# Side-chain edits in a minibinder against a phage gp6-like head-tail connector protein

The binder covered a largely helical surface of a phage gp6-like head-tail connector protein, where charged, polar and hydrophobic side chains lay close together. All structures and binding effects described here came from computation, and none was measured.

Target sequence: MQDDLLLVMLKQDLEILHTAKDEYLTNLIKIAKEMIAREGITLGDDYEDQGIVVMYAAWMYRKRAAPDSAMPRMIRAALNNKLFSQKATVTTDV

Starting binder sequence (76 residues): PSKEQKRINLKAFELNKKQQVISSYASDSLQEEYQNQAGEFVQAYSKGKSPKKLIKLYNKLKKIFLRMLAAYEAAQ

The two are predicted to dock like this:
Amino acid sequence: MQDDLLLVMLKQDLEILHTAKDEYLTNLIKIAKEMIAREGITLGDDYEDQGIVVMYAAWMYRKRAAPDSAMPRMIRAALNNKLFSQKATVTTDV
Amino acid sequence: PSKEQKRINLKAFELNKKQQVISSYASDSLQEEYQNQAGEFVQAYSKGKSPKKLIKLYNKLKKIFLRMLAAYEAAQ
């Protein structure tokens, strides 16, 4: 999963048109991937997985302005759906 | 995971697919309640919790789903 593609998608989501925050946003993307992996999710390269990383990173960015915000339900649902699908397919790989 | 654990997980997976179809008719708080319980189930399954524990978590999830289904039916 290419970080420069994810950076473009993240900036579009956040409506950031300049490059002043690129290094910071790239770091958020890396942290988001680590947090998702910590939940036991294996990410691929499809649009769904790219979207999950971008949503997670965008939440972390916006959370700095609203530190009391819990994880949005849409992100929690996407992680849950990924885990359900991943665990179901593991039983069929045997 | 054991045969029984896999069977319970398959039931939860199928329930979750049905939830995705009807969830928009439920209030935001009911949708959040569902996702919190679903998260608890998937983590318990991943950690290899007993079939007895998984059935309890599944039944809690199903009760929330039935409330979502009621909201869907009322909207029809």

Each candidate was made from the best design so far, called the template, and compared with it. Edited positions always belong to the binder.

## Contacts around target N80 and F84

The first candidate changed Q to N at position 35 in helix 2. The glutamine had rested against target R73 and A77 and made hydrogen bonds to N80, including one involving backbone. The edit was predicted to weaken binding greatly, and no reliable complex emerged. Asparagine keeps the amide but is one carbon shorter, so it may have lacked the necessary reach.

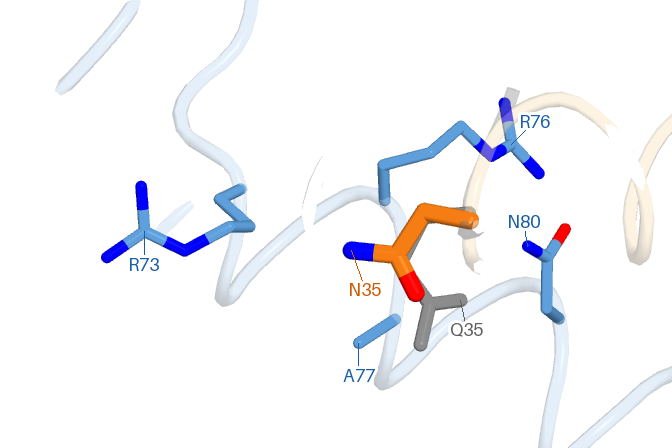
Q to N at position 35 beside target R73, R76, A77 and N80, with the old side chain gray, the new one orange and target residues blue. The close-ups each come from a single predicted structure, whose polar contacts are dashed; only those that persist from model to model count as bonds in the text.

In helix 1, A to V at position 12 enlarged a residue that lay against target F84. This was computed to be very unfavorable, leaving the binder's placement uncertain. The branched valine probably needed more room than was available beside the ring.

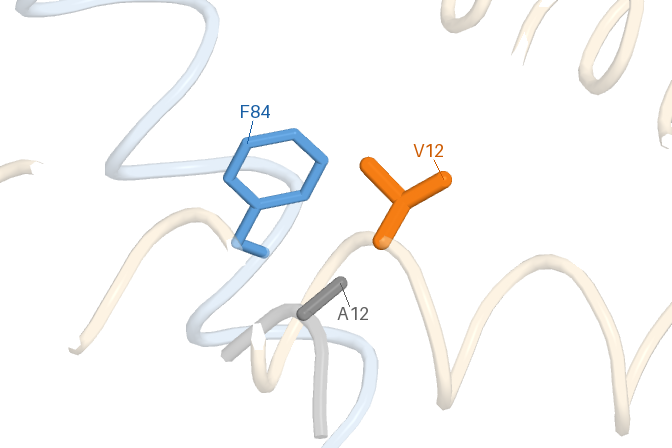
A to V at position 12, with target F84.

N to V at position 9 was paired with Q to E at position 35. Binder N9 had only grazed target F84, K87 and A88, whereas Q35 had engaged target R73, A77 and N80. The pair came out far behind in the prediction, without a dependable bound structure. Glutamate cannot donate a side-chain hydrogen bond as glutamine does, which could explain the loss, but neither edit was tested alone.

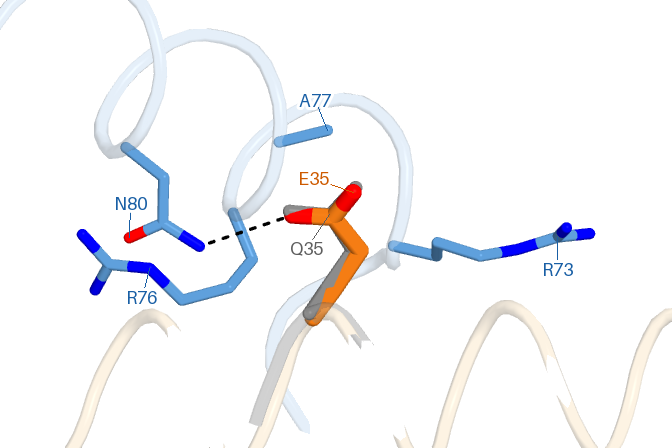
Q to E at position 35, with target R73, R76, A77 and N80.

Another candidate combined A to S at position 38 with V to M at position 42, both in helix 2. The alanine had touched target F84, and the valine both L83 and F84. The modelled interaction got much weaker, and the contacts could not be assigned. A hydroxyl in a hydrophobic patch, a longer flexible chain, or both may have disturbed the fit.

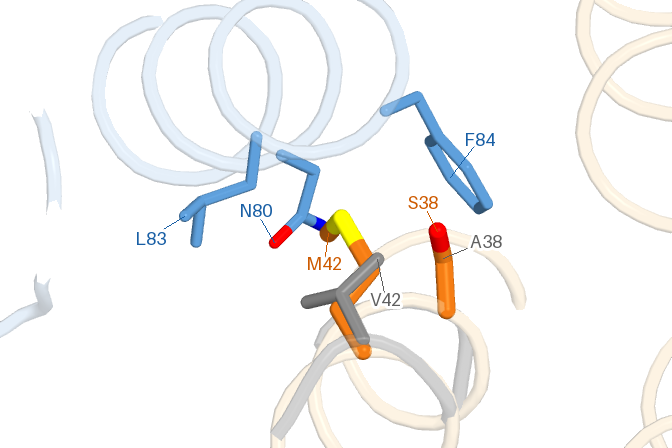
A to S at position 38 and V to M at position 42, overlaid on the template's pose with target N80, L83 and F84.

Farther along helix 2, S to V at position 46 replaced a serine in marginal contact with target K87. The edit was predicted to strengthen binding greatly, and this candidate became the template. The valine brushed target E39, L83 and K87. It may have extended the hydrophobic surface facing target L83, although such light contacts did not explain the size of the gain.

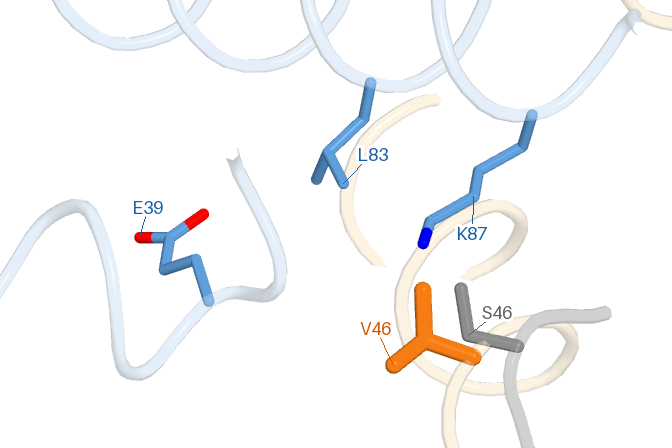
S to V at position 46, with target E39, L83 and K87.

On that template, Q to F at position 35 removed a glutamine that contacted target R73, R76 and A77 and hydrogen-bonded to N80. The change was predicted to be very harmful, and the binder could not be placed with confidence. A rigid ring with no polar group was probably a poor match for this site.

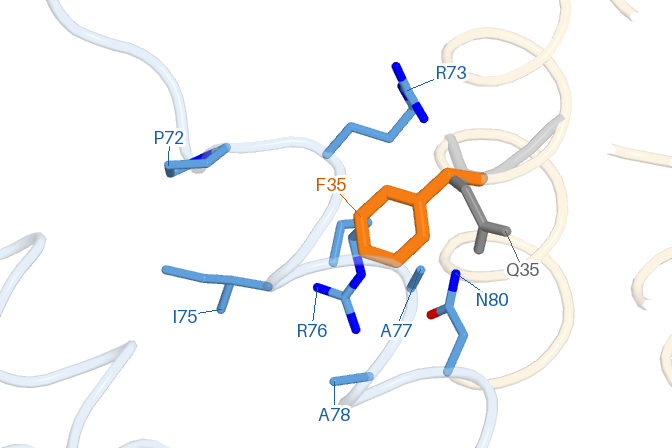
Q to F at position 35, overlaid on the template's pose with target residues including R73, R76, A77 and N80.

## The margins near target E39, R73 and A88

K to H at position 6 in helix 1 accompanied Q to R at position 43 in helix 2. The lysine had scarcely reached target T91, while the glutamine had hydrogen-bonded to the backbone of target E39. Together the edits were computed to be strongly unfavorable and gave no trustworthy complex. Disruption of the backbone bond was a plausible cause, but the two effects could not be separated.

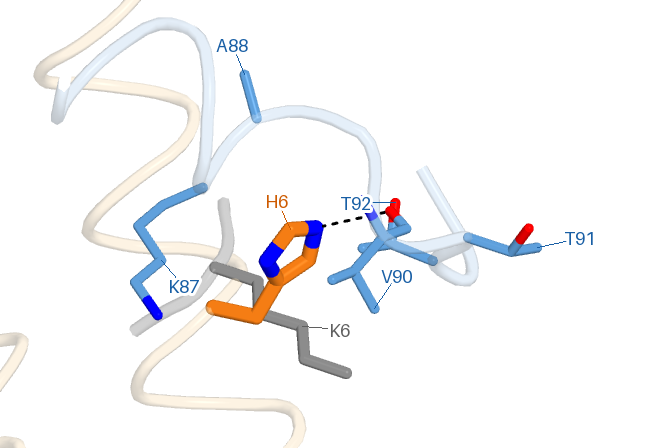
K to H at position 6, with target K87, A88, V90, T91 and T92.

E to D at position 32 shortened an acidic residue of helix 2 that had lightly touched target R73. The candidate came out level in the prediction, so the template was retained. The aspartate lay against target R73 and formed a salt bridge with it, and binder D28 gained a backbone hydrogen bond to the same arginine. These additions may have counted for little because exposed charges already interact well with water.

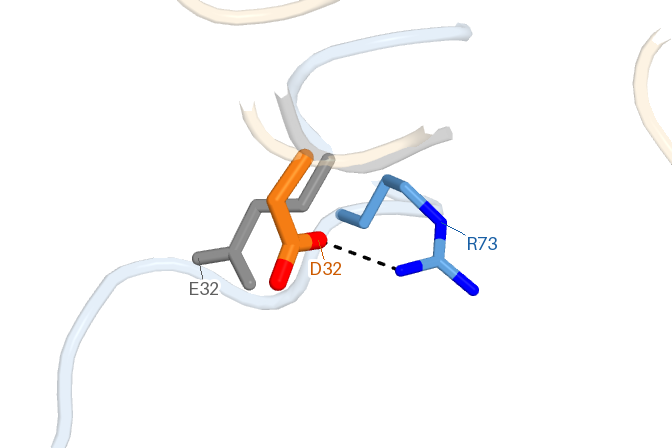
E to D at position 32, with target R73.

V to N at position 46 was combined with N to Y at position 59. The valine had skimmed target E39, L83 and K87, and binder N59, in helix 3, had no persistent target contact. The modelled interaction got weaker. Binder N46 hydrogen-bonded to the backbone of target E39, while position 59 still made no lasting contact. The new bond may have been a poor exchange for valine's nonpolar surface, though an indirect effect of the tyrosine remained possible.

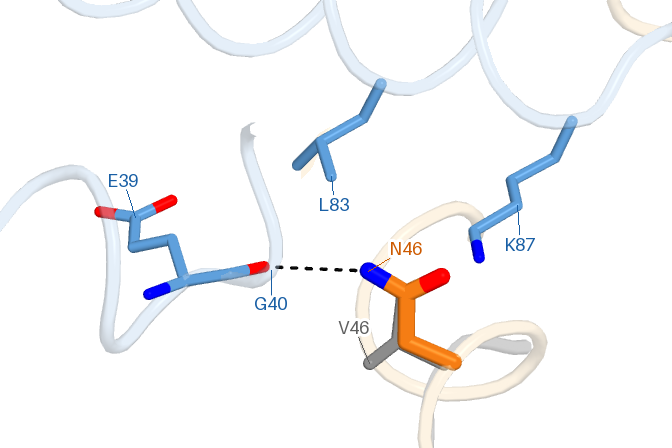
V to N at position 46, with target E39, G40, L83 and K87.

F to Y at position 13 in helix 1 came together with E to D at position 32. The phenylalanine had sat against target F84 and A88, and the glutamate had just reached target R73. The combination was predicted to be helpful, and both edits entered the template. The tyrosine kept the ring's contacts, and the aspartate again formed its salt bridge. Because the aspartate alone had been neutral, the tyrosine probably contributed, independently or jointly, although no new contact revealed a role for its hydroxyl.

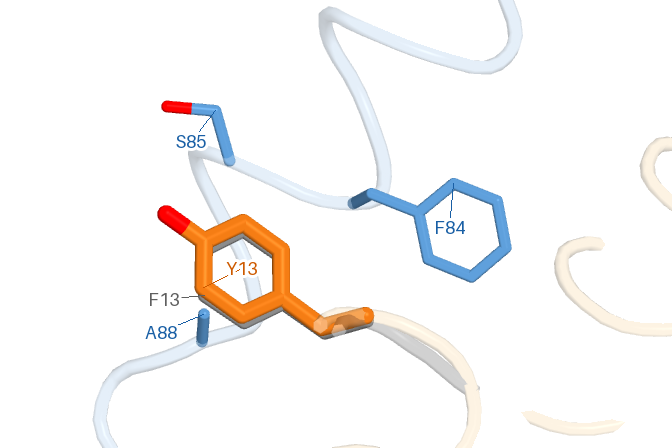
F to Y at position 13, with target F84, S85 and A88.

## The helical face from target R73 to F84

A to M at position 12 put a long, unbranched side chain where a methyl group had met target F84. This candidate fell far behind the template in the prediction and had no well-defined binding arrangement. Methionine's flexibility did not compensate, suggesting that the difficulty here was size more than branching.

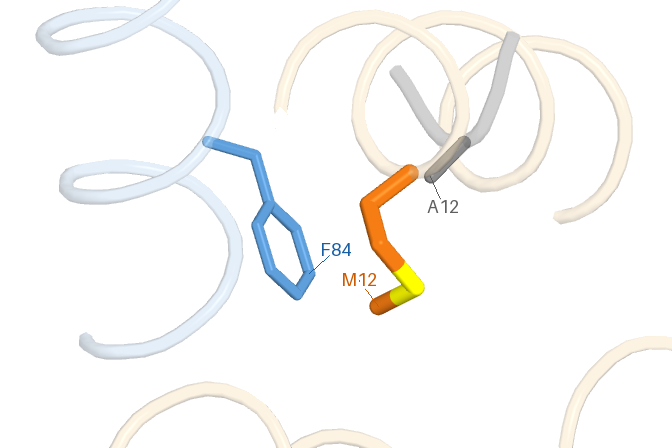
A to M at position 12, with target F84.

One turn along helix 1, N to S at position 16 shortened a residue that hydrogen-bonded to target N81 and leaned on F84. The edit was predicted to weaken binding. Serine still touched target F84, but neither it nor binder Q20 bonded to target N81. Binder N9 gained a hydrogen bond to the backbone of target F84, which apparently did not offset those losses.

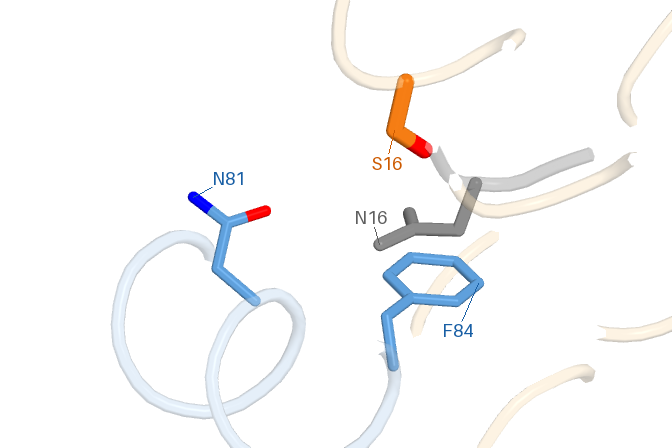
N to S at position 16, with target N81 and F84.

V to L at position 42 added one carbon to a side chain seated against target L83 and F84. The modelled interaction got stronger, and the leucine was carried forward. It kept both contacts and also reached target N80. Elsewhere, binder Q35, Q43 and V46 settled against target R76, E39 and L83, respectively. Leucine probably filled the space better and helped helix 2 sit more snugly.

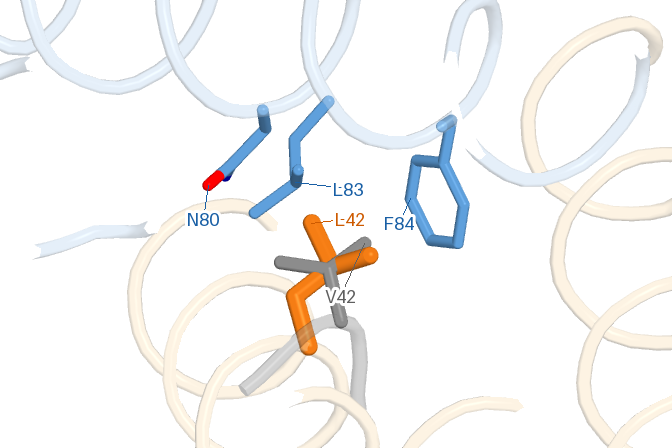
V to L at position 42, with target N80, L83 and F84.

Q to E at position 20 introduced a charge at a helix 1 residue that hydrogen-bonded to target N81. It was predicted to be harmless but offered no gain, and it was not kept. The bond persisted, presumably because either side chain can accept a hydrogen bond from the target's amide.

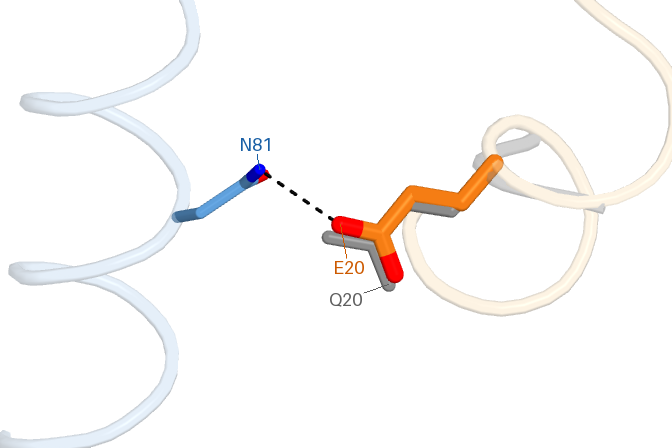
Q to E at position 20, with target N81.

Q to W at position 35 replaced the glutamine that lay across target R73, R76 and A77 and bonded to N80. The result was computed to be highly unfavorable. Tryptophan contacted target R73, A77, N80 and N81 and kept the backbone hydrogen bond, but lost the other bond to N80 and the contact with R76. Its broad ring seemed unable to make up for the amide.

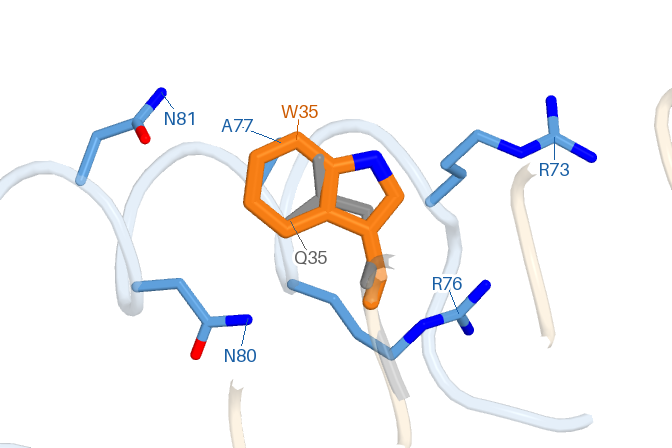
Q to W at position 35, with target R73, R76, A77, N80 and N81.

With A to R at position 12, a long, charged side chain took the place of the alanine next to target F84. The modelled interaction became far weaker, and no convincing bound arrangement was found. As with valine and methionine, crowding was the likely cause, perhaps compounded by the cost of burying a charge.

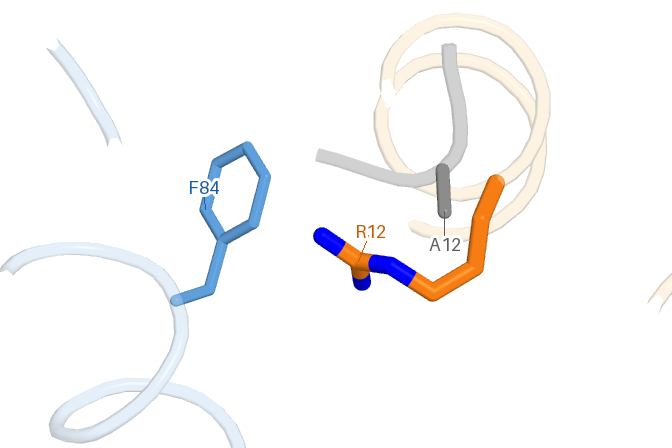
A to R at position 12, with target F84.

Q to S at position 35 placed a small polar residue where glutamine had spanned target R73, R76, A77 and N80. The candidate came out behind in the prediction. Only the backbone hydrogen bond to target N80 remained at this position. Serine was probably too short to make the other contacts, yet small enough to avoid disrupting the interface.

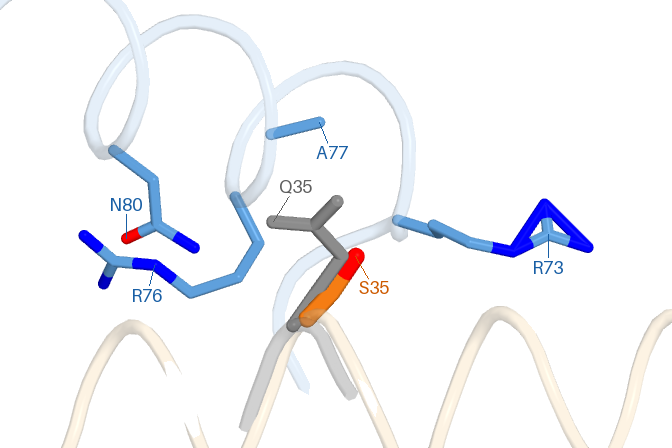
Q to S at position 35, with target R73, R76, A77 and N80.

N to H at position 16 exchanged the amide that contacted target N81 and F84 for a polar ring. The edit was computed to be neutral, and the template stayed unchanged. Histidine preserved both the hydrogen bond and the packing, and binder D32 gained packing against target R73. Set beside the serine result, this suggested that reaching target N81 mattered more than which polar group did so.

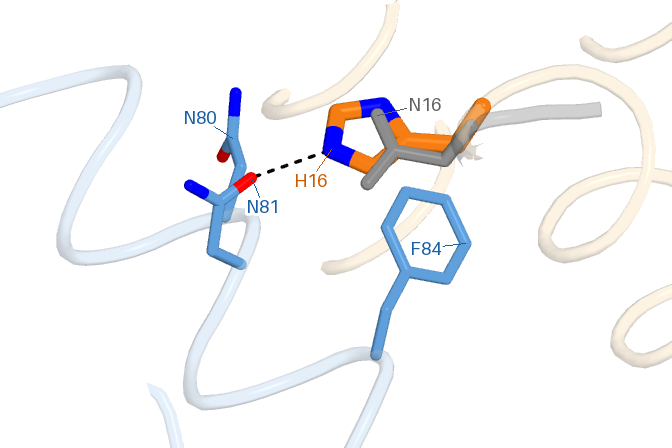
N to H at position 16, with target N80, N81 and F84.

## The whole interface

The best design carried F to Y at position 13, E to D at position 32, V to L at position 42 and S to V at position 46. It came out far ahead of the starting binder in the prediction, with a confidently modelled interface.

Final binder sequence: PSKEQKRINLKAYELNKKQQVISSYASDSLQDEYQNQAGEFLQAYVKGKSPKKLIKLYNKLKKIFLRMLAAYEAAQ

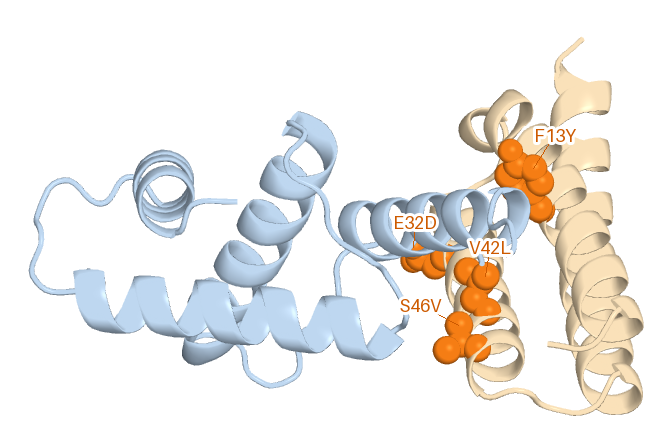
The final complex, with the target pale blue, the binder pale orange and the side chains that differ from the start as orange spheres.

The predictions favored a closely fitted hydrophobic surface around target L83 and F84. On the binder, this meant alanine at position 12, an aromatic ring at 13, leucine at 42 and valine at 46. Binder F41 and Y45 lay against target F84 and K87, respectively, but were never varied.

Among the polar contacts, the predictions favored glutamine at position 35 over every replacement tried, probably because it combined the length to lie along the target helix with an amide for target N80. Target N81 was served about equally by asparagine or histidine at position 16 and by glutamine or glutamate at 20. Binder D28, Q31 and D32 engaged target R73, although the added salt bridge from position 32 brought no predicted gain alone. Binder Q43 held the backbone of target E39.

The predictions argued against enlarging position 12, replacing the glutamine at 35, or shortening position 16 until it lost target N81. Serine at 38, methionine at 42, arginine at 43 and asparagine at 46 also warranted caution, though each was tested only as part of a pair computed to be unfavorable.